# Fitting an antibody to the FDX-ACB domain

How can one binder satisfy exposed backbone, nonpolar patches and charged side chains that lie side by side? That is the problem posed by this site, built largely from strands, on the FDX-ACB domain of the Helicobacter pylori phenylalanine--tRNA ligase beta subunit.

Target sequence: SIYPSSVRDLTLIIDENTAFSGIKKALKDAQIPNLSEILPLDIFKESNNSIALSVRCVIHSLEKTLNDEEVNSAVQKALEILEKEFNARLK

Starting antibody Fv: VH: EVQLVQSGAEVKKPGASVKVSCKASGYTFTDHNIHWVRQAPGQGLEWIGYIFPEDGYTTYARKFQGRVTMTADTSTSTVYMELSSLRSEDTAVYYCARRGGGGIPGFAYWGQGTLVTVSS VL: DVQVTQSPSSLSASVGDRVTITCRSSQSLKSSQGPNYLSWYLHKPGKAPQLLIYEASNRASGVPDRFSGSGSGTDFTLTISSLQPEDFATYYCQQDYYPPWTFGQGTKVEIK

Computed backbone of the complex, before any changes:
């Protein structure tokens, strides 16, 4: 592709038994415009029964260079899904 | 005290497979990706892929897709990289590496390297 | 894929010299959150690579302050302010923005 990607890193507070593959599948199934990939980065212990999972969202369009508002929109839609389906919270 | 200790050198024939191990210690094994990077003689560093041991998620560079498989054994804190259908150009030193963590994206920790020689 | 290209491919220098190595990326490595995902490494034969700089300008733990990184977007520089005998090595930049996390071709710093 000739259009650059943008990245946004998120640290999600989630239940310690949540698998990254479940998060990736939920976001893929939601078909969020411009969200092309989500990559796991790190886990660390947060508190009783929770972990902090750091992920990198890759946002990209085959049709144009995305502006900040378009990037933020994709990330916000991802967060809404993760909050609803996994009770995730941003750290 | 993070340590990554790799298996020893291997000599293989073209068409064979090699499986290199990387045993991690000094941290919670499932909390961090393990990356693999190689260097062929006279060449630069080449990223191969990574595995997230928490659930076995992998991402591979396109060049290696279909020939590389990474697995993790949480009971021994060991990652394996298997490269199949070996060719002479796969002769290289293979390194496992881990990011610094805590917001440090670069590879702060490296194994000692494993020389794989592919010769007919 | 994101490509990073280093310049020069090699250089000769004396102890005490100021050395500058550049790295150019085929796309911006600057996150919309601010960080530039570009790292620098030192590599000597027979040893594992050593992280010098992460996020373009932050020195890794234990790295002497003669090493500094600068740049943003697509153009990055590693500077060694006063070359020491242990600094003769090959240096690599790496984008860690988006997989595959590609390395530059390397810059070999040799004793003059």
């Amino acid at each position: 592709s000739i259009y650059p990607s943008s990245v946004r890193d998120l640290t999600l507070i989630i239940d310690e038994n949540t698998a990254f593959s479940g998060i990736k599948k939920a976001l893929k199934d939601a078909q969020i415009p411009n969200l092309s990939e989500i990559l796991p980065l790190d886990i660390f212990k947060e508190s009783n029964n929770s972990i902090a999972l750091s992920v990198r969202c890759v946002i990209h369009s085959l049709e144009k260079t995305l502006n900040d508002e378009e990037v933020n929109s994709a990330v916000q839609k991802a967060l809404e899904i993760l909050e609803k389906e996994f009770n995730a919270r941003l750290k | 005290e993070v340590q990554l200790v790799q298996s020893g050198a291997e000599v293989k024939k073209p068409g064979a497979s090699v499986k290199v191990s990387c045993k991690a210690s000094g941290y919670t094994f499932t909390d961090h990706n393990i990356h693999w990077v190689r260097q062929a003689p006279g060449q630069g560093l080449e990223w191969i892929g990574y595995i997230f041991p928490e659930d076995g998620y992998t991402t591979y560079a396109r060049k290696f897709q279909g020939r590389v498989t990474m697995t993790a054994d949480t009971s021994t804190s060991t990652v394996y990289m298997e490269l199949s259908s070996l060719r002479s150009e796969d002769t290289a030193v293979y390194y496992c590496a881990r990011r610094g963590g805590g917001g440090i994206p670069g590879f702060a920790y490296w194994g000692q390297g494993t020389l794989v020689t592919v010769s007919s | 894929d994101v490509q990073v290209t280093q310049s020069p491919s090699s250089l000769s220098a004396s102890v005490g010299d100021r050395v500058t190595i550049t790295c150019r990326s085929s796309q911006s490595l600057k996150s919309s959150q601010g960080p530039n995902y570009l790292s620098w490494y030192l590599h000597k034969p027979g040893k594992a690579p050593q992280l010098l700089i992460y996020e373009a300008s932050n020195r890794a733990s234990g790295v002497p302050d003669r090493f500094s990184g600068s740049g943003s977007g697509t153009d990055f520089t590693l500077t060694i302010s006063s070359l020491q005998p242990e600094d003769f090595a090959t240096y690599y930049c790496q984008q860690d923005y988006y997989p595959p996390w590609t390395f530059g071709q390397g810059t070999k710093v040799e004793i003059k």

Binder residues carry the prefix H: (heavy chain) or L: (light chain), target residues have none, and numbering is sequential along each chain. Every structure and binding outcome here is computed, not measured. Each design is made from, and compared with, the best so far, called the parent sequence.

## The light-chain loops and CDR-H2

What does L:Y97L do in CDR-L3?

Prediction: The design is far less likely to bind, by the model. The tyrosine rests against V7 and hydrogen-bonds to the backbone of S5 and V7, while its own backbone bonds to R56. The variant has no reliable pose, but leucine lacks both ring and hydroxyl, which may explain the loss.

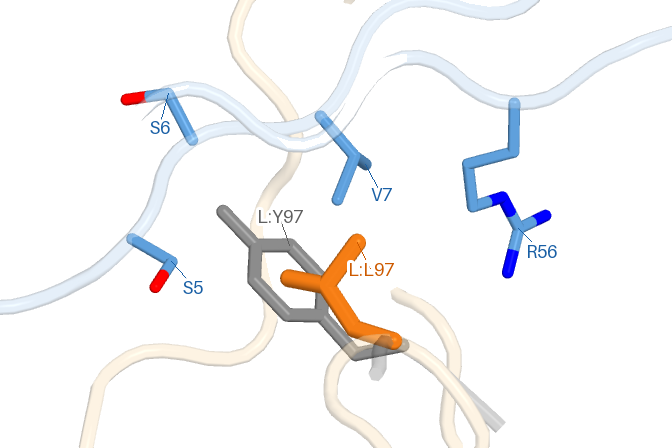
L:Y97L laid onto the parent's pose, with the old side chain gray, the new one orange, and target residues S5, S6, V7 and R56 blue. Here and below, any dashes link polar atoms that lie close in one sampled model; a bond that most other predictions lack is treated as absent in the text.

What about L:Y97F together with L:Q27Y in CDR-L1?

Prediction: The model rates this pair less likely to bind and cannot place it confidently. Phenylalanine keeps the ring but has no hydroxyl to offer the target backbone. That is a plausible cost, though replacing L:Q27, which only grazes P4 and S5, could also contribute.

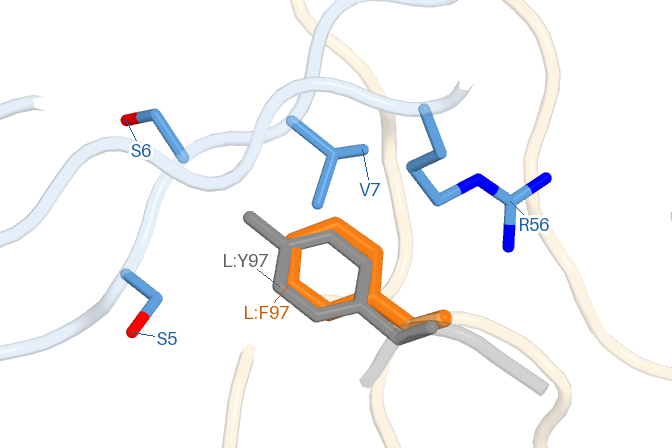
L:Y97F beside S5, S6, V7 and R56.

How do H:Y50T and H:D55H fare in CDR-H2?

Prediction: Binding becomes far less likely in the model. In the parent, H:Y50 lies against P40, and H:D55 touches S21 and hydrogen-bonds to its backbone. Histidine may be a poor replacement for that compact acceptor, but no dependable pose emerges, and the two effects cannot be separated.

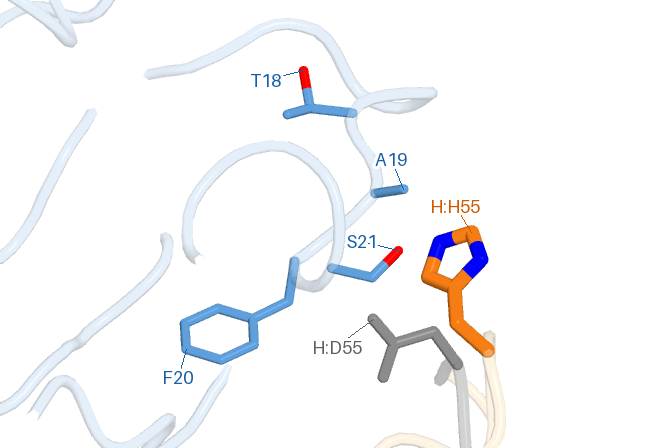
H:D55H beside T18, A19, F20 and S21.

What follows from L:S31G and L:Q33D in CDR-L1?

Prediction: By the model, this design is less likely to bind. L:S31 only brushes V7, whereas L:Q33 meets R8 and D9 and bonds to the D9 backbone. The new pose is uncertain; aspartate might repel D9, or glycine might loosen the loop.

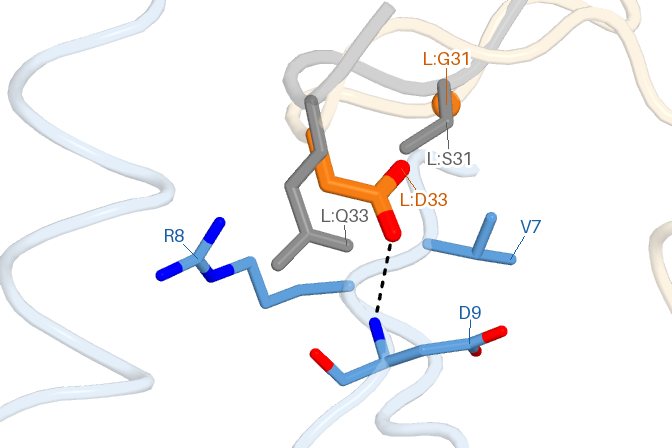
L:Q33D and L:S31G beside V7, R8 and D9.

## The heavy chain along P40 to K45

What happens when H:N33Y in CDR-H1 accompanies H:D55I?

Prediction: The pair is computed to be far less likely to bind. Both original side chains hydrogen-bond to target backbone, H:N33 at P40 and H:D55 at S21. Bulkier, less polar replacements could forfeit those bonds, although there is no trustworthy pose to confirm it.

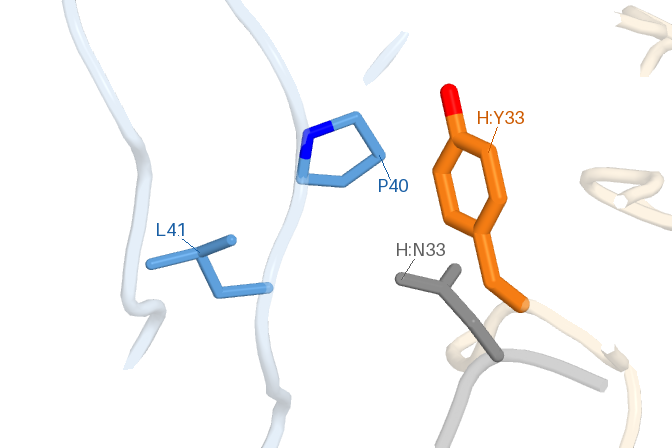
H:N33Y beside P40 and L41.

How does H:F52Y in CDR-H2 compare?

Prediction: It leaves the design far less likely to bind, according to the model. The phenylalanine sits among nonpolar F20, P40 and I43. The variant cannot be placed with confidence, but this patch may offer an added hydroxyl neither room nor a partner.

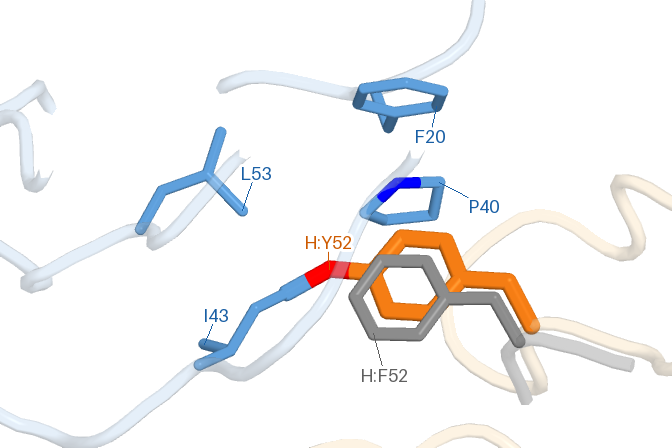
H:F52Y among F20, P40, I43 and L53.

What is the effect of H:G101N in CDR-H3?

Prediction: The model finds binding far less likely, so the starting design remains the parent sequence. The glycine scarcely reaches D42 and the variant has no settled pose, so contacts do not explain the result. The loop may need glycine's flexibility or small size.

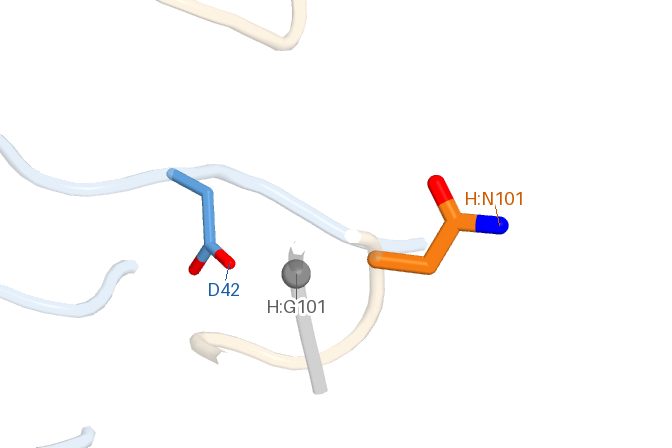
H:G101N beside D42.

What does H:D31Y do in CDR-H1?

Prediction: The design is far more likely to bind, by the model, and becomes the parent sequence. Like aspartate, tyrosine touches I43 and shares a backbone-to-backbone hydrogen bond with it, but it also reaches F44 and K45. A broad ring probably suits the phenyl group and the lysine's hydrocarbon stem.

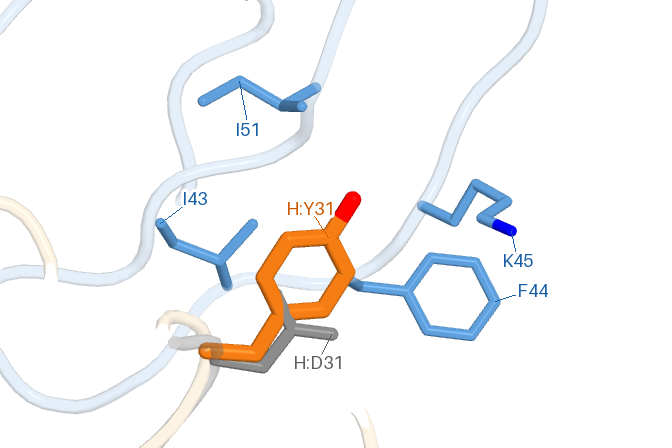
H:D31Y beside I43, F44, K45 and I51.

How do H:N33F and, in CDR-L1, L:Y37F fare together?

Prediction: Modelled binding is far less likely. H:N33, bonded in this parent to the backbone of P40 and L41, gives way to a ring lying against P40 and I43. L:F37 still meets R56 but loses the V7 contact and the hydrogen bond to D9. Despite new contacts elsewhere with I51, A19 and L39, H:Y31 loses its backbone bond and H:F52 leaves F20 and P40. The added packing apparently cannot repay these losses.

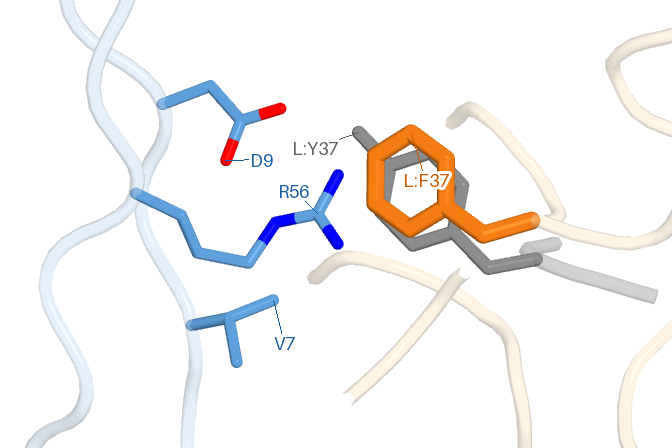
L:Y37F beside V7, D9 and R56.

What comes of pairing H:Y31T with H:Y50L?

Prediction: This design is far less likely to bind, in the model's view. Threonine keeps the bond and contact with I43 but misses F44 and K45, while leucine gives up the contact with P40. Either loss could contribute.

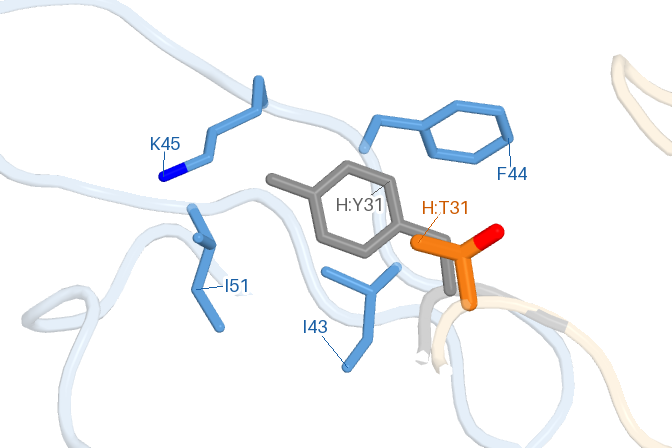
H:Y31T beside I43, F44, K45 and I51.

And H:Y31S alone?

Prediction: The model judges it far less likely to bind. Serine also holds I43 without reaching F44 or K45, and H:D55 loses its packing against S21. Since the backbone bond survives, tyrosine's advantage seems to lie in the reach of its ring.

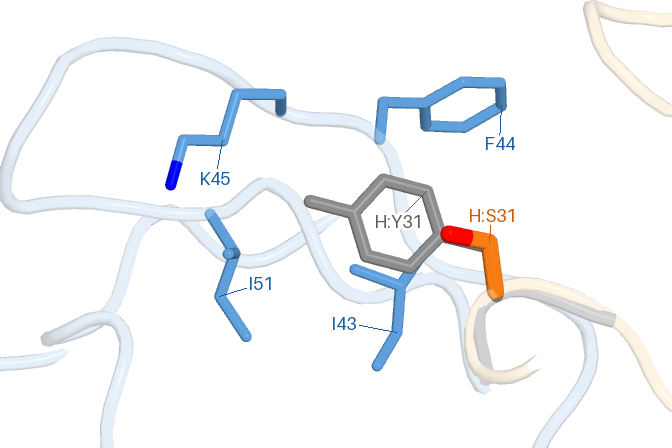
H:Y31S beside I43, F44, K45 and I51.

What does H:R99H change in CDR-H3?

Prediction: The design is about as likely to bind as its parent, by the model, and is not carried forward. Arginine puts a positive charge near R56, whereas histidine makes no lasting target contact. That repulsion appears to cost little.

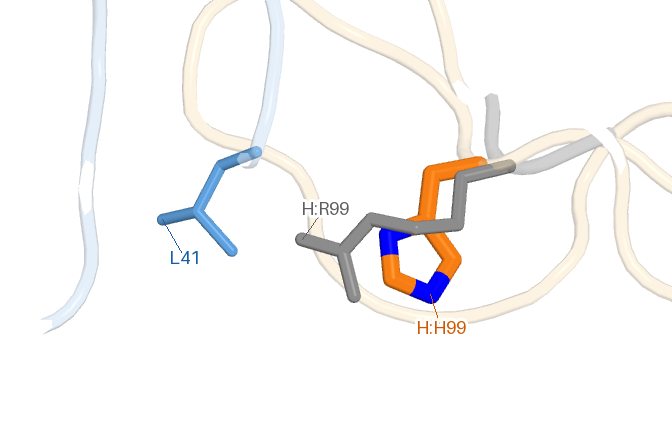
H:R99H near L41.

How does H:Y50A fare by itself?

Prediction: The computed likelihood of binding is essentially unchanged, and the parent sequence stays. Alanine loses the P40 contact, while L:W101 settles against L39, perhaps compensating. The tyrosine looks dispensable here, hinting that the earlier losses with H:Y50T and H:Y50L owed more to their partner substitutions.

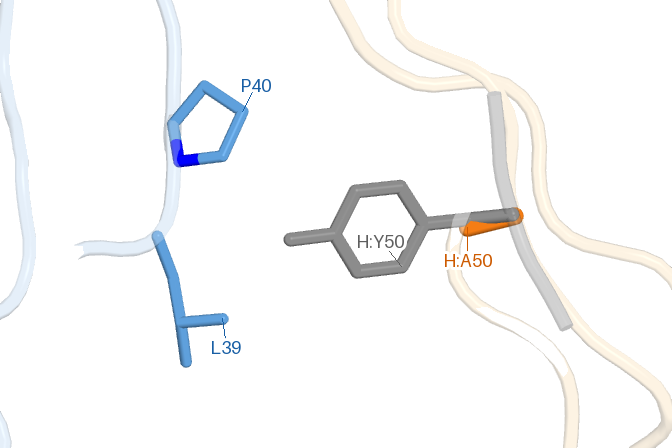
H:Y50A beside L39 and P40.

## Around T18, R8 and D42

What happens with H:E54W in CDR-H2 and L:W101L in CDR-L3?

Prediction: Together they make binding far more likely, by the model, and both enter the parent sequence. The glutamate touches A19 and bonds to the F20 backbone; H:W54 instead spreads across E16, I43 and I51 and bonds to the T18 backbone. Elsewhere, H:F52 gains L53, L:Q27 gains P4, and H:D55 shifts its packing from S21 to A19. Neither L:W101 in the parent nor L:L101 steadily touches the target. The new indole, a large surface with a hydrogen-bond donor, is a plausible explanation, but neither substitution is tested alone.

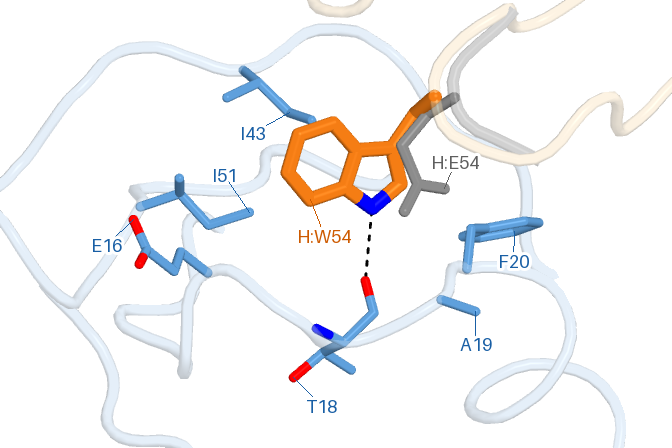
H:E54W among E16, T18, A19, F20, I43 and I51.

What is the effect of L:Q33N in CDR-L1?

Prediction: Binding is about equally likely in the model, and glutamine stays. The shorter amide loses both the R8 contact and the bond to the D9 backbone, suggesting that neither is essential in this parent.

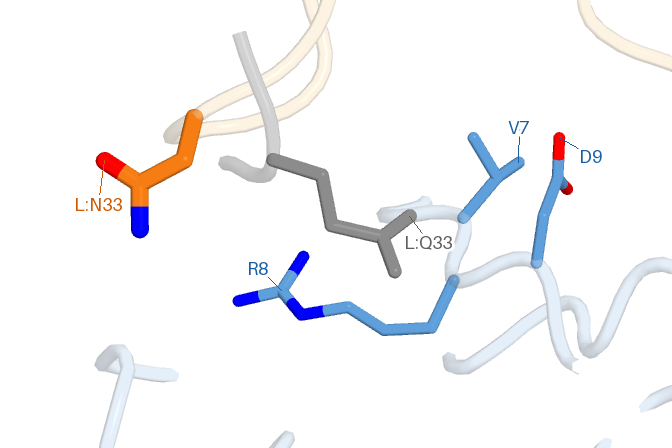
L:Q33N beside V7, R8 and D9.

What about H:T30L in CDR-H1 with H:G102H in CDR-H3?

Prediction: The model finds the pair about as likely to bind as the parent sequence, which is retained. Leucine, like threonine, only skims I43. Histidine keeps glycine's backbone bond to D42 and adds contact with F44, while H:Y57 gains a bond to E37 and L:Y97 one to the V7 backbone. These extra contacts bring no evident benefit.

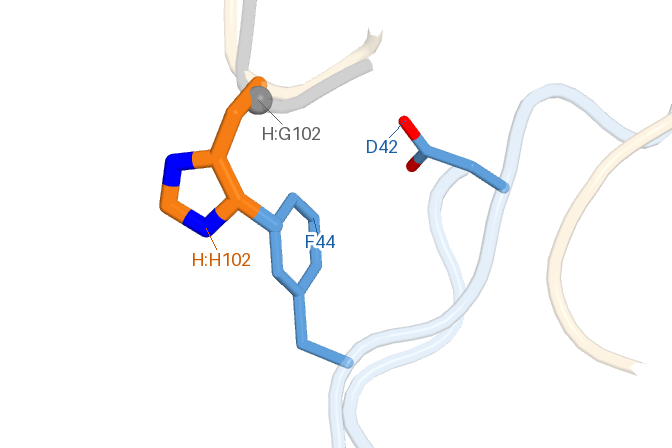
H:G102H beside D42 and F44.

## The whole interface

The best design carries H:D31Y, H:E54W and L:W101L. By the model, it is far more likely to bind than the start, and its interface is confidently predicted.

Final sequence: VH: EVQLVQSGAEVKKPGASVKVSCKASGYTFTYHNIHWVRQAPGQGLEWIGYIFPWDGYTTYARKFQGRVTMTADTSTSTVYMELSSLRSEDTAVYYCARRGGGGIPGFAYWGQGTLVTVSS VL: DVQVTQSPSSLSASVGDRVTITCRSSQSLKSSQGPNYLSWYLHKPGKAPQLLIYEASNRASGVPDRFSGSGSGTDFTLTISSLQPEDFATYYCQQDYYPPLTFGQGTKVEIK

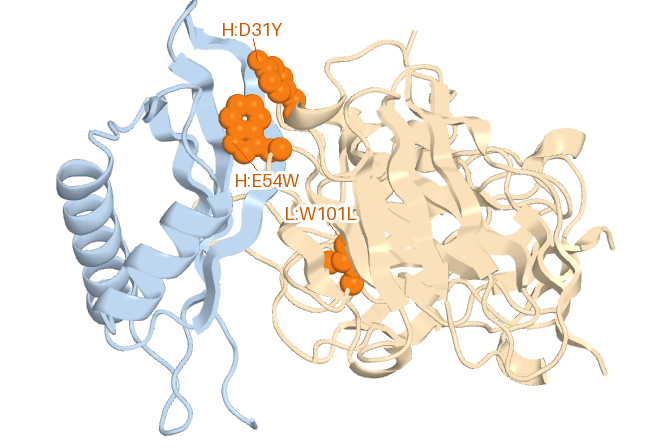
The final complex, with the target pale blue, the binder pale orange and side chains that differ from the start as orange spheres.

The predictions favor heavy-chain aromatics around I43: H:Y31 reaching F44 and K45, H:F52 in the nonpolar patch by F20 and P40, and H:W54 extending to I51, though its support comes only alongside L:W101L. They also favor L:Y97 against S5 and V7, and glycine at H:101. Paired substitutions suggest, less firmly, keeping small polar H:N33 and H:D55 for the target backbone and the L:Y37 hydroxyl for D9.

H:Y50A, H:R99H and L:Q33N appear tolerated. The predictions argue against short side chains at H:31, a hydroxyl at H:52, leucine at L:97, and trading the hydrogen bonds of H:N33 or H:D55 for bulk.